Mutating a minibinder against a Kingella DUF1415 protein

The target was a DUF1415 domain-containing protein from Kingella, and the chain used may represent a single domain of it. The site was a broad surface of helices, strands and loops, mixing hydrophobic side chains with acidic ones. Every structure and effect described here was computed rather than measured.

Target sequence: MPHNPQPYLQATTEWLEKAVIGLNLCPFAKAPHNKGQIRIHVSFAKHLDAFLEDVDAEIRRLLDTPAETLETTLLVCATLFDDFLIFNDMLDAAEQAIEDNGATGIVQIAPFHPQFQFDGTDVDDIGNYTNRSPYPTLHFIREDSIEKAAQAFPDPAVIFERNIETLQKIGREGWEKLGISGCPIHHDKESAS

Starting minibinder, 63 residues: MKKWVYKIRVRFVDEDGNKGRVQSFYFETREELEAFKEEVKNDPSYKEVEFFPPRPIPRVVEE

In the starting model, the binder's last strand and tail, from R55 to V61, ran from target Q108 and E143 across F160, F118 and F116 to F84. Binder K3 and W4 lay near target F160 and I164, while binder K7, V22 and F52 met a patch containing target E95, E99 and T104. Each round mutated the best design so far, called the parent.

Round 1 combined R9->K, R21->Q, F52->Y and E63->D, which together seemed to hurt predicted binding badly. In the parent, binder F52 rested against target T104 and G105, while the other three residues only grazed the target. The variant could not be placed with confidence, so its contacts were unknown and no single mutation could be blamed.

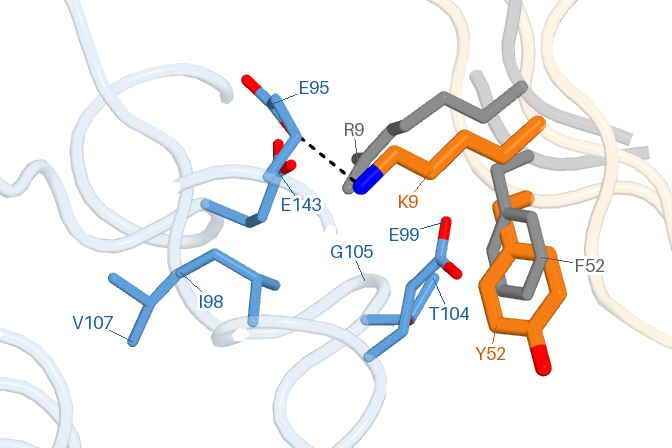
R9->K and F52->Y near target E95, E99, T104 and G105, with old side chains in gray, new ones in orange and target residues in blue. The close-ups each come from a single predicted structure, whose polar contacts are dashed; the text goes by what most predictions agree on, which may be fewer bonds.

Round 2 tested R21->H alone. Relative to the parent, it was predicted to weaken the association greatly. Binder R21, in a loop, had only brushed target Q96 and E99, and the histidine variant had no reliable bound position. Such light contact did not explain the loss, although removing a positive charge beside an acidic surface may have contributed.

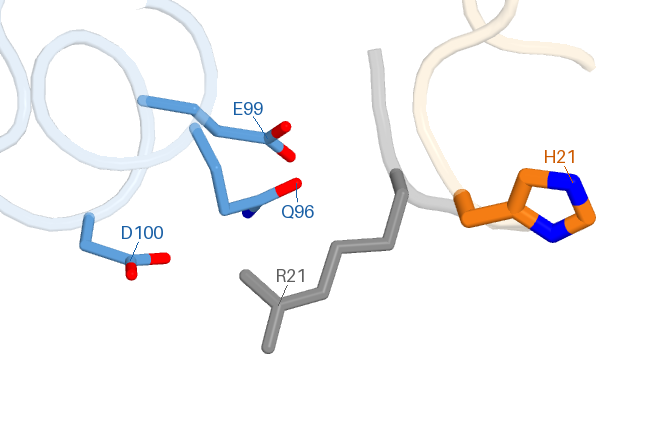
R21->H beside target Q96, E99 and D100.

Round 3 introduced K7->R, V22->I, F52->V and E62->W into the parent and produced a large loss in predicted binding. Binder K7 had formed a salt bridge with target E95, V22 had touched E99 and T104, and E62 had skimmed L85. No dependable complex emerged. The first two mutations were conservative, but the others removed an aromatic ring from the interface and added one to the tail, and their effects could not be separated.

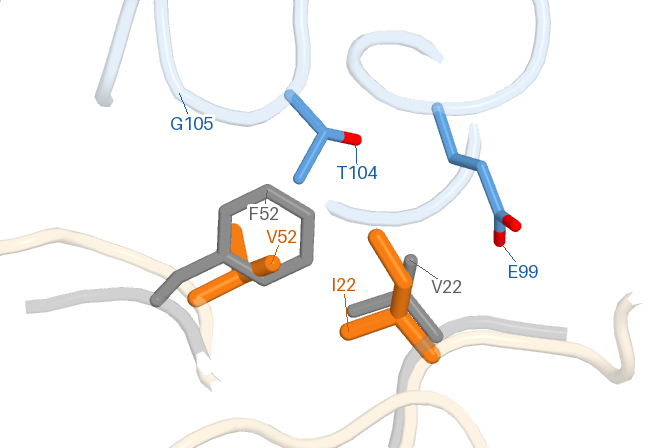
V22->I and F52->V, laid onto the parent's pose, near target E99, T104 and G105.

In round 4, E63->D seemed not to matter for predicted binding, and the parent was retained. The binder's terminal residue made only glancing contact with target L85 as either glutamate or aspartate. Shortening an exposed side chain while keeping its charge apparently cost little, which made this mutation an unlikely sole cause of the loss in round 1.

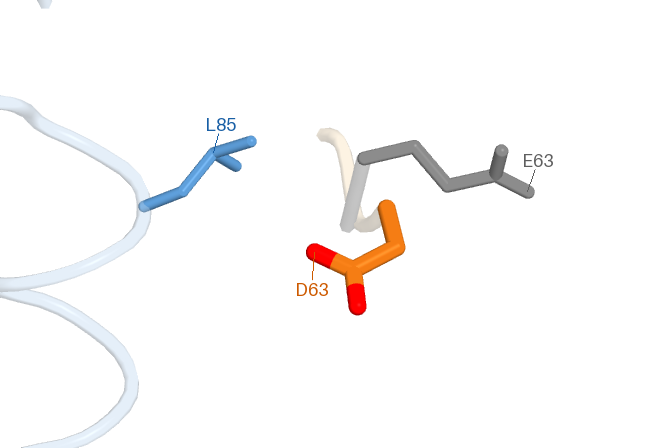
E63->D next to target L85.

Round 5 made R11->E, which was predicted to leave the association much weaker than the parent's. Binder R11, on the first strand, had been in marginal contact with target T104, and the variant's placement was uncertain. Reversing a charge near target E99 could have introduced repulsion, but the contacts themselves offered no explanation.

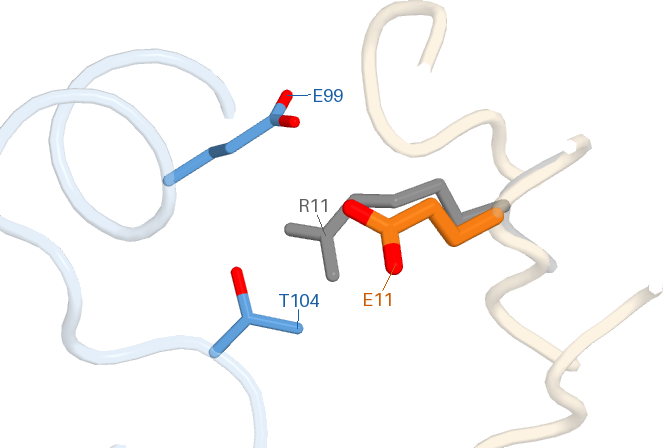
R11->E, laid onto the parent's pose, near target E99 and T104.

Round 6 brought in R21->Y, V60->T, V61->I and E63->F, producing a steep fall in predicted binding. Binder V60 had lain against target F84 and F116, and V61 had touched F84 while pairing its backbone with Q117. The variant yielded no trustworthy pose. Disturbance of the tail was one possible cause, but the set also removed R21, whose replacement had been costly on its own.

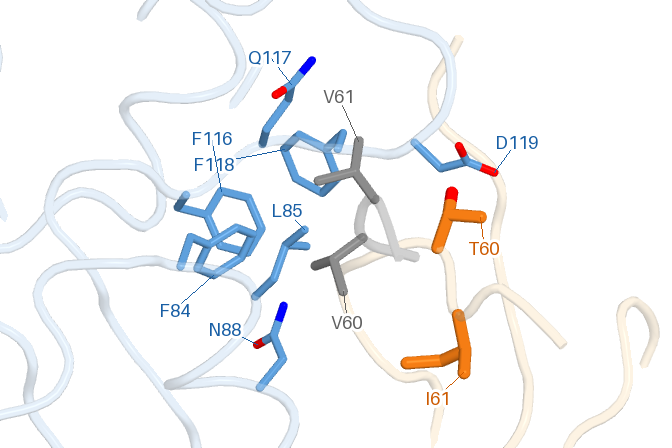
V60->T and V61->I, laid onto the parent's pose, among target F84, N88, F116 and Q117.

In round 7, R9->S, V22->R, F52->Y and E63->M seemed to hurt predicted binding. The first three positions faced the patch around target E95, E99 and T104, where binder V22 had made both a backbone hydrogen bond and nonpolar contacts. Arginine might have suited the local charge while fitting the valine's space poorly, but without a credible complex this remained conjecture.

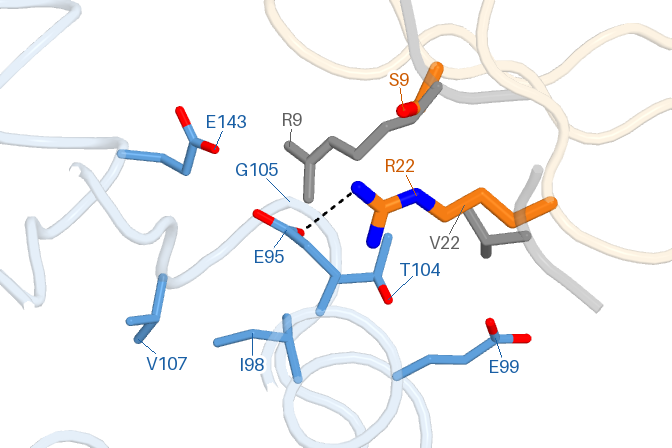
V22->R and R9->S near target E95, I98, E99 and T104.

Round 8 combined K3->L, F52->V, I57->R and E63->K, and the modelled association weakened sharply relative to the parent. Binder K3 had leaned on target F118 and I164, and I57 had just reached F160. Again the binding position was unresolved. Every variant lacking F52 had so far fared poorly, but each carried other mutations, so the importance of that ring was only suggested.

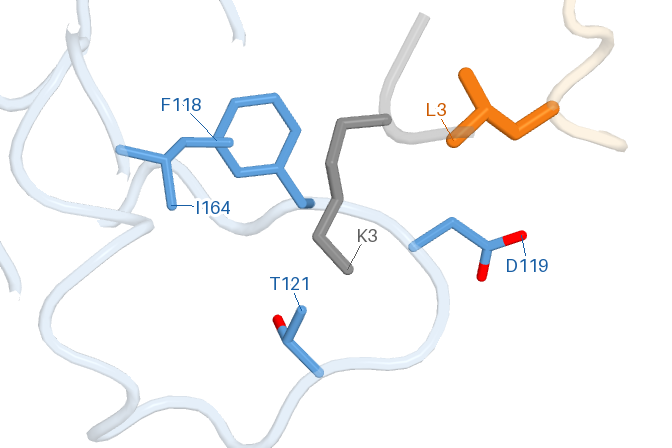
K3->L, laid onto the parent's pose, near target F118, D119, T121 and I164.

Round 9 introduced W4->Y, P56->M, V60->S and E63->R, which produced a gain in predicted binding. This variant became the parent. Binder W4 had contacted target A157 and F160, whereas Y4 lay against F118 and F160 and hydrogen-bonded to N131. M56 kept the proline's contacts with target P156 and F160 and added A157. Binder S60 stayed against target F84 and F116 while forming a hydrogen bond to N88, which also bonded to the backbone of binder V61. R63 came within reach of target L85, I86 and D89, bringing a positive charge toward the aspartate.

The new hydroxyl groups thus found polar partners at the rim of the aromatic patch without giving up nonpolar contact. That was a plausible basis for the gain, although none of the four mutations was tested alone.

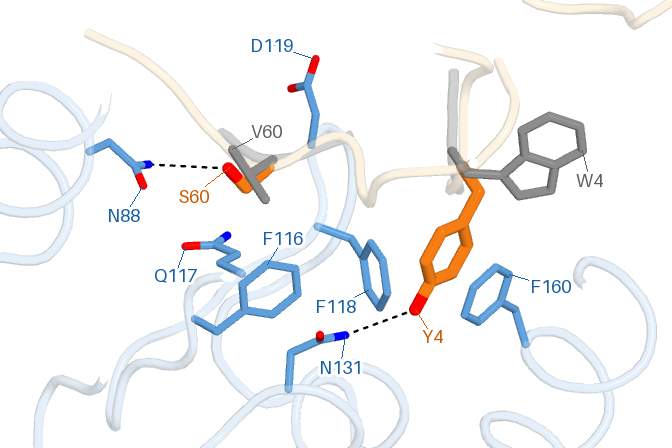
V60->S and W4->Y with target N88, F116, F118, N131 and F160.

In round 10, R59->A seemed to hurt predicted binding severely. Binder R59 had lain against target D119, and their backbones had shared a hydrogen bond. The alanine variant could not be positioned reliably. Because alanine can make the same backbone bond, the loss probably reflected the arginine side chain, through its packing or its charge beside the aspartate.

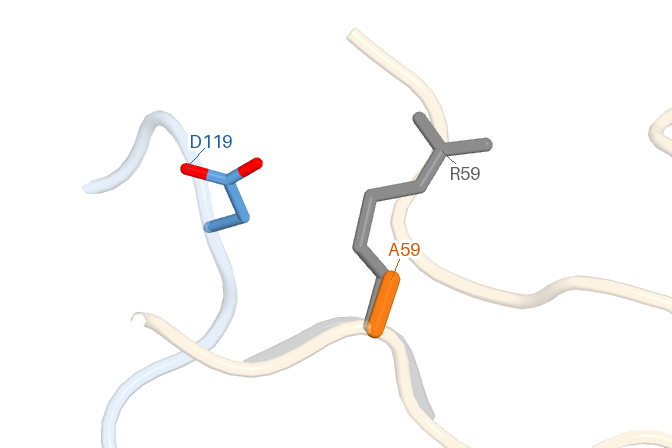
R59->A beside target D119.

Round 11 tested P58->F, which was predicted to weaken the association greatly relative to the parent. Binder P58 had nestled against target F116 and F118. Phenylalanine kept those contacts and also reached N131 and F160, but its neighbors rearranged. Binder Y4 lost F118 and its hydrogen bond to N131 while picking up A157, and K3 exchanged I164 for F160. The larger ring may have crowded the site, and the backbone also lost proline's rigidity. Touching more of the target did not ensure a better fit.

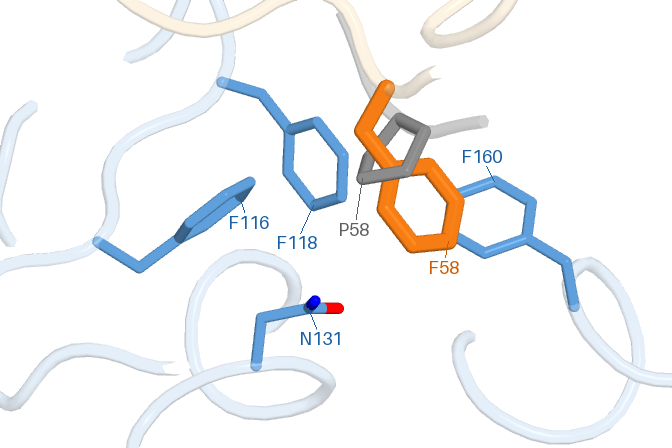
P58->F among target F116, F118, N131 and F160.

Round 12 introduced K3->P, which produced no net change in predicted binding and was not carried forward. Proline touched target F118 and I164 just as lysine had, suggesting that this loop position supplied nonpolar surface and did not need a charge. Elsewhere, binder Y4 traded F118 and N131 for A157, P58 replaced M56 against target F160, and V61 gained contact with D119. Since the Y4 hydrogen bond disappeared here without a penalty, its loss alone was unlikely to explain round 11.

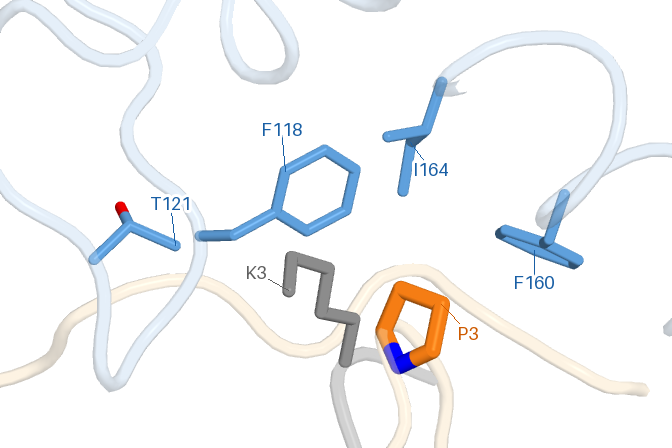
K3->P near target F118, T121, F160 and I164.

In round 13, Y4->W, F52->W, S60->Q and R63->S seemed to hurt predicted binding heavily. The set removed the hydroxyls that had bonded to target N131 and N88, took away the positive charge near D89, and enlarged the ring beside T104. No convincing complex was obtained. Tryptophan had been accommodated at binder position 4 in the starting design, so the added bulk at 52 or 60 was a reasonable but untested suspect.

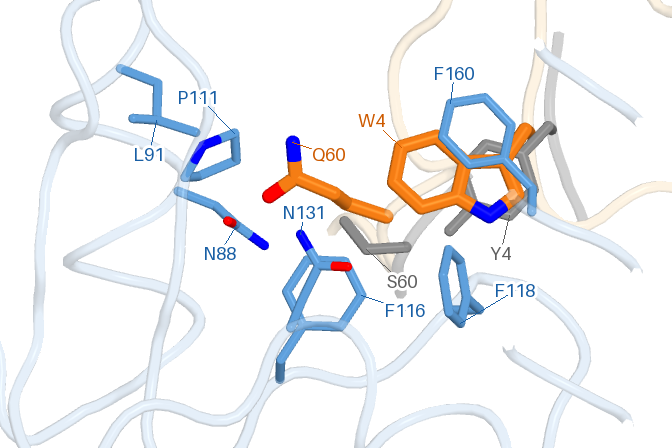
S60->Q and Y4->W near target N88, F116, F118, N131 and F160.

Round 14 made P53->V, which was predicted to strengthen the association, and the variant became the new parent. Binder P53, in a loop, had hardly reached target E143. Valine settled against E143, I146 and E147, and its backbone hydrogen-bonded to Q108 and E143. Proline has no backbone amide hydrogen, so replacing it probably helped by supplying a donor and letting the loop adjust, while the branched side chain suited I146. Binder R30 also gained a hydrogen bond to the backbone of target P154, and R55 ceased to pack against Q108.

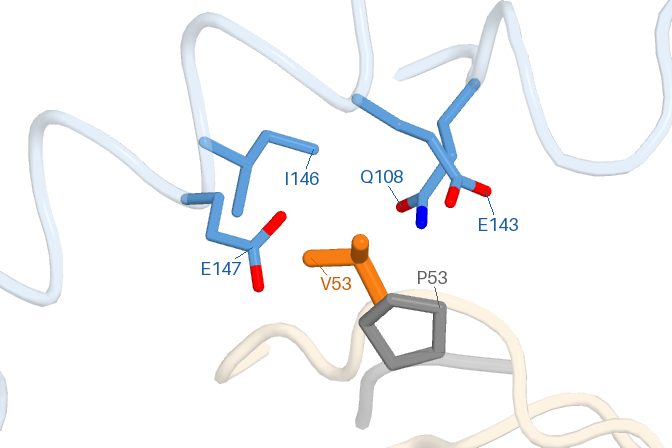
P53->V with target Q108, E143, I146 and E147.

Round 15 put Y4->V, K7->N, M56->I and P58->S into the parent, producing a large drop in predicted binding. Binder Y4, M56 and P58 had together covered target F116, F118 and F160, and K7 had paired with E95. The variant had no well-defined placement. Thinning the cover over the aromatic patch while removing a salt bridge could account for this, though the share of each mutation was unknown.

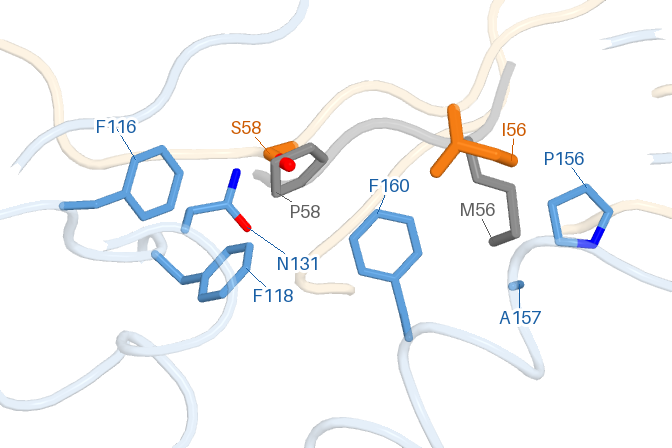
P58->S and M56->I near target F116, F118, P156, A157 and F160.

In round 16, V61->N seemed to hurt predicted binding. Binder V61 had packed against target F84 and Q117, with backbone hydrogen bonds to Q117 and N88. Asparagine kept the bond to N88 and made another to D119, but lost the packing and the pairing with Q117. Binder S60 also lost its bond to N88, while R55 gained contact with target A110. A nonpolar side chain beside F84 appeared to help hold the tail in register.

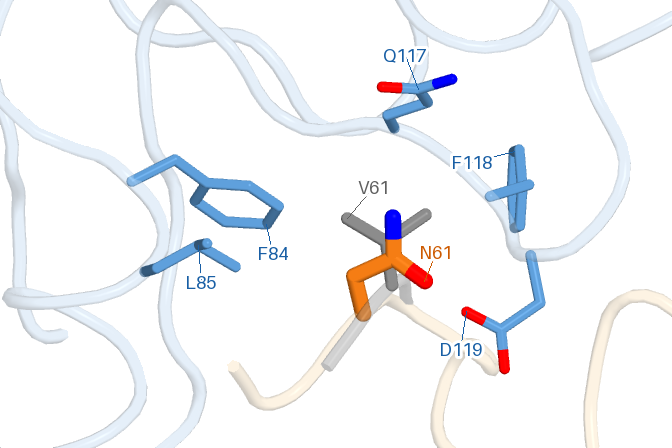
V61->N near target F84, L85, Q117 and D119.

Round 17 tested R55->H, which was predicted to weaken the association greatly relative to the parent. By then, binder R55 was hydrogen-bonded to target Q108 and the backbone of I109, and lay along I141 and I146. Histidine retained only Q108, which it both bonded to and touched. The shorter ring evidently could not match arginine's combination of a long nonpolar stem and a distant hydrogen-bonding tip.

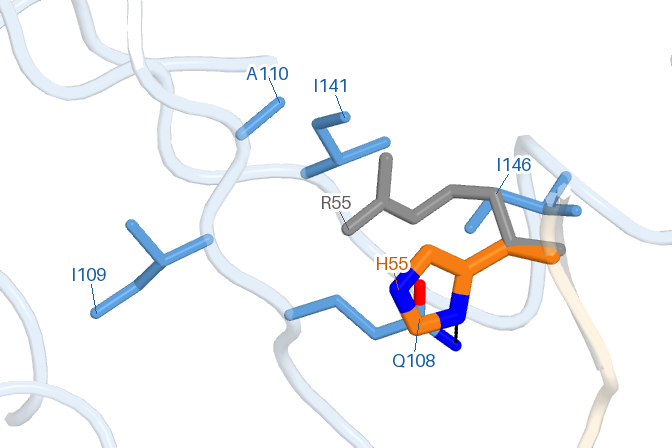
R55->H among target Q108, I109, I141 and I146.

The best design overall was the variant from round 14, carrying W4->Y, P53->V, P56->M, V60->S and E63->R. It was predicted to bind far better than the starting design, and its interface was modelled with confidence.

Final sequence: MKKYVYKIRVRFVDEDGNKGRVQSFYFETREELEAFKEEVKNDPSYKEVEFFVPRMIPRSVER

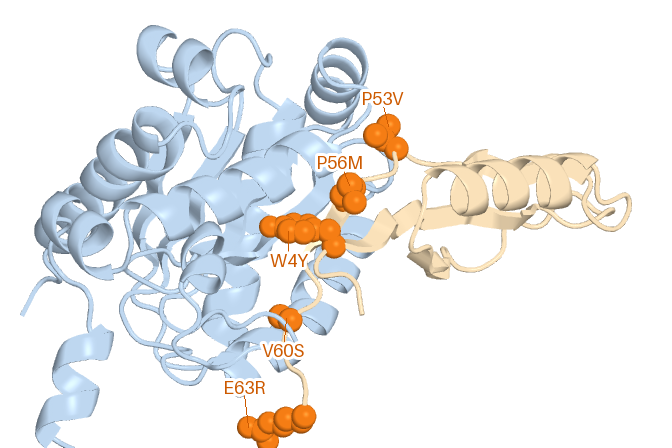
The whole final complex, with the target in pale blue, the binder in pale orange and the side chains that differ from the start as orange spheres.

The predictions favored a binder whose segment from 53 to 61 lay closely along the target. They favored valine over proline at 53, with a backbone free to bond to target Q108 and E143, and a long arginine at 55 reaching I109, I141 and I146. The target's aromatic patch of F116, F118 and F160 was best covered by a compact proline at 58, flanked by Y4 and M56. In the tail, the predictions favored arginine at 59 beside target D119 and a small nonpolar residue at 61 against F84. S60, bonded to target N88, was supported only as part of a group, as were Y4, M56 and R63.

Around this core, the best model paired binder K7 and R9 with target E95 and binder R63 with target D89, and kept V22 and F52 against target T104. Positions 3 and 63 tolerated some variation. The predictions argued against bulk at 58, shortening the arginines at 55 or 59, asparagine at 61, and giving up the positive charge at 11 or 21, even though those two residues scarcely contacted the target.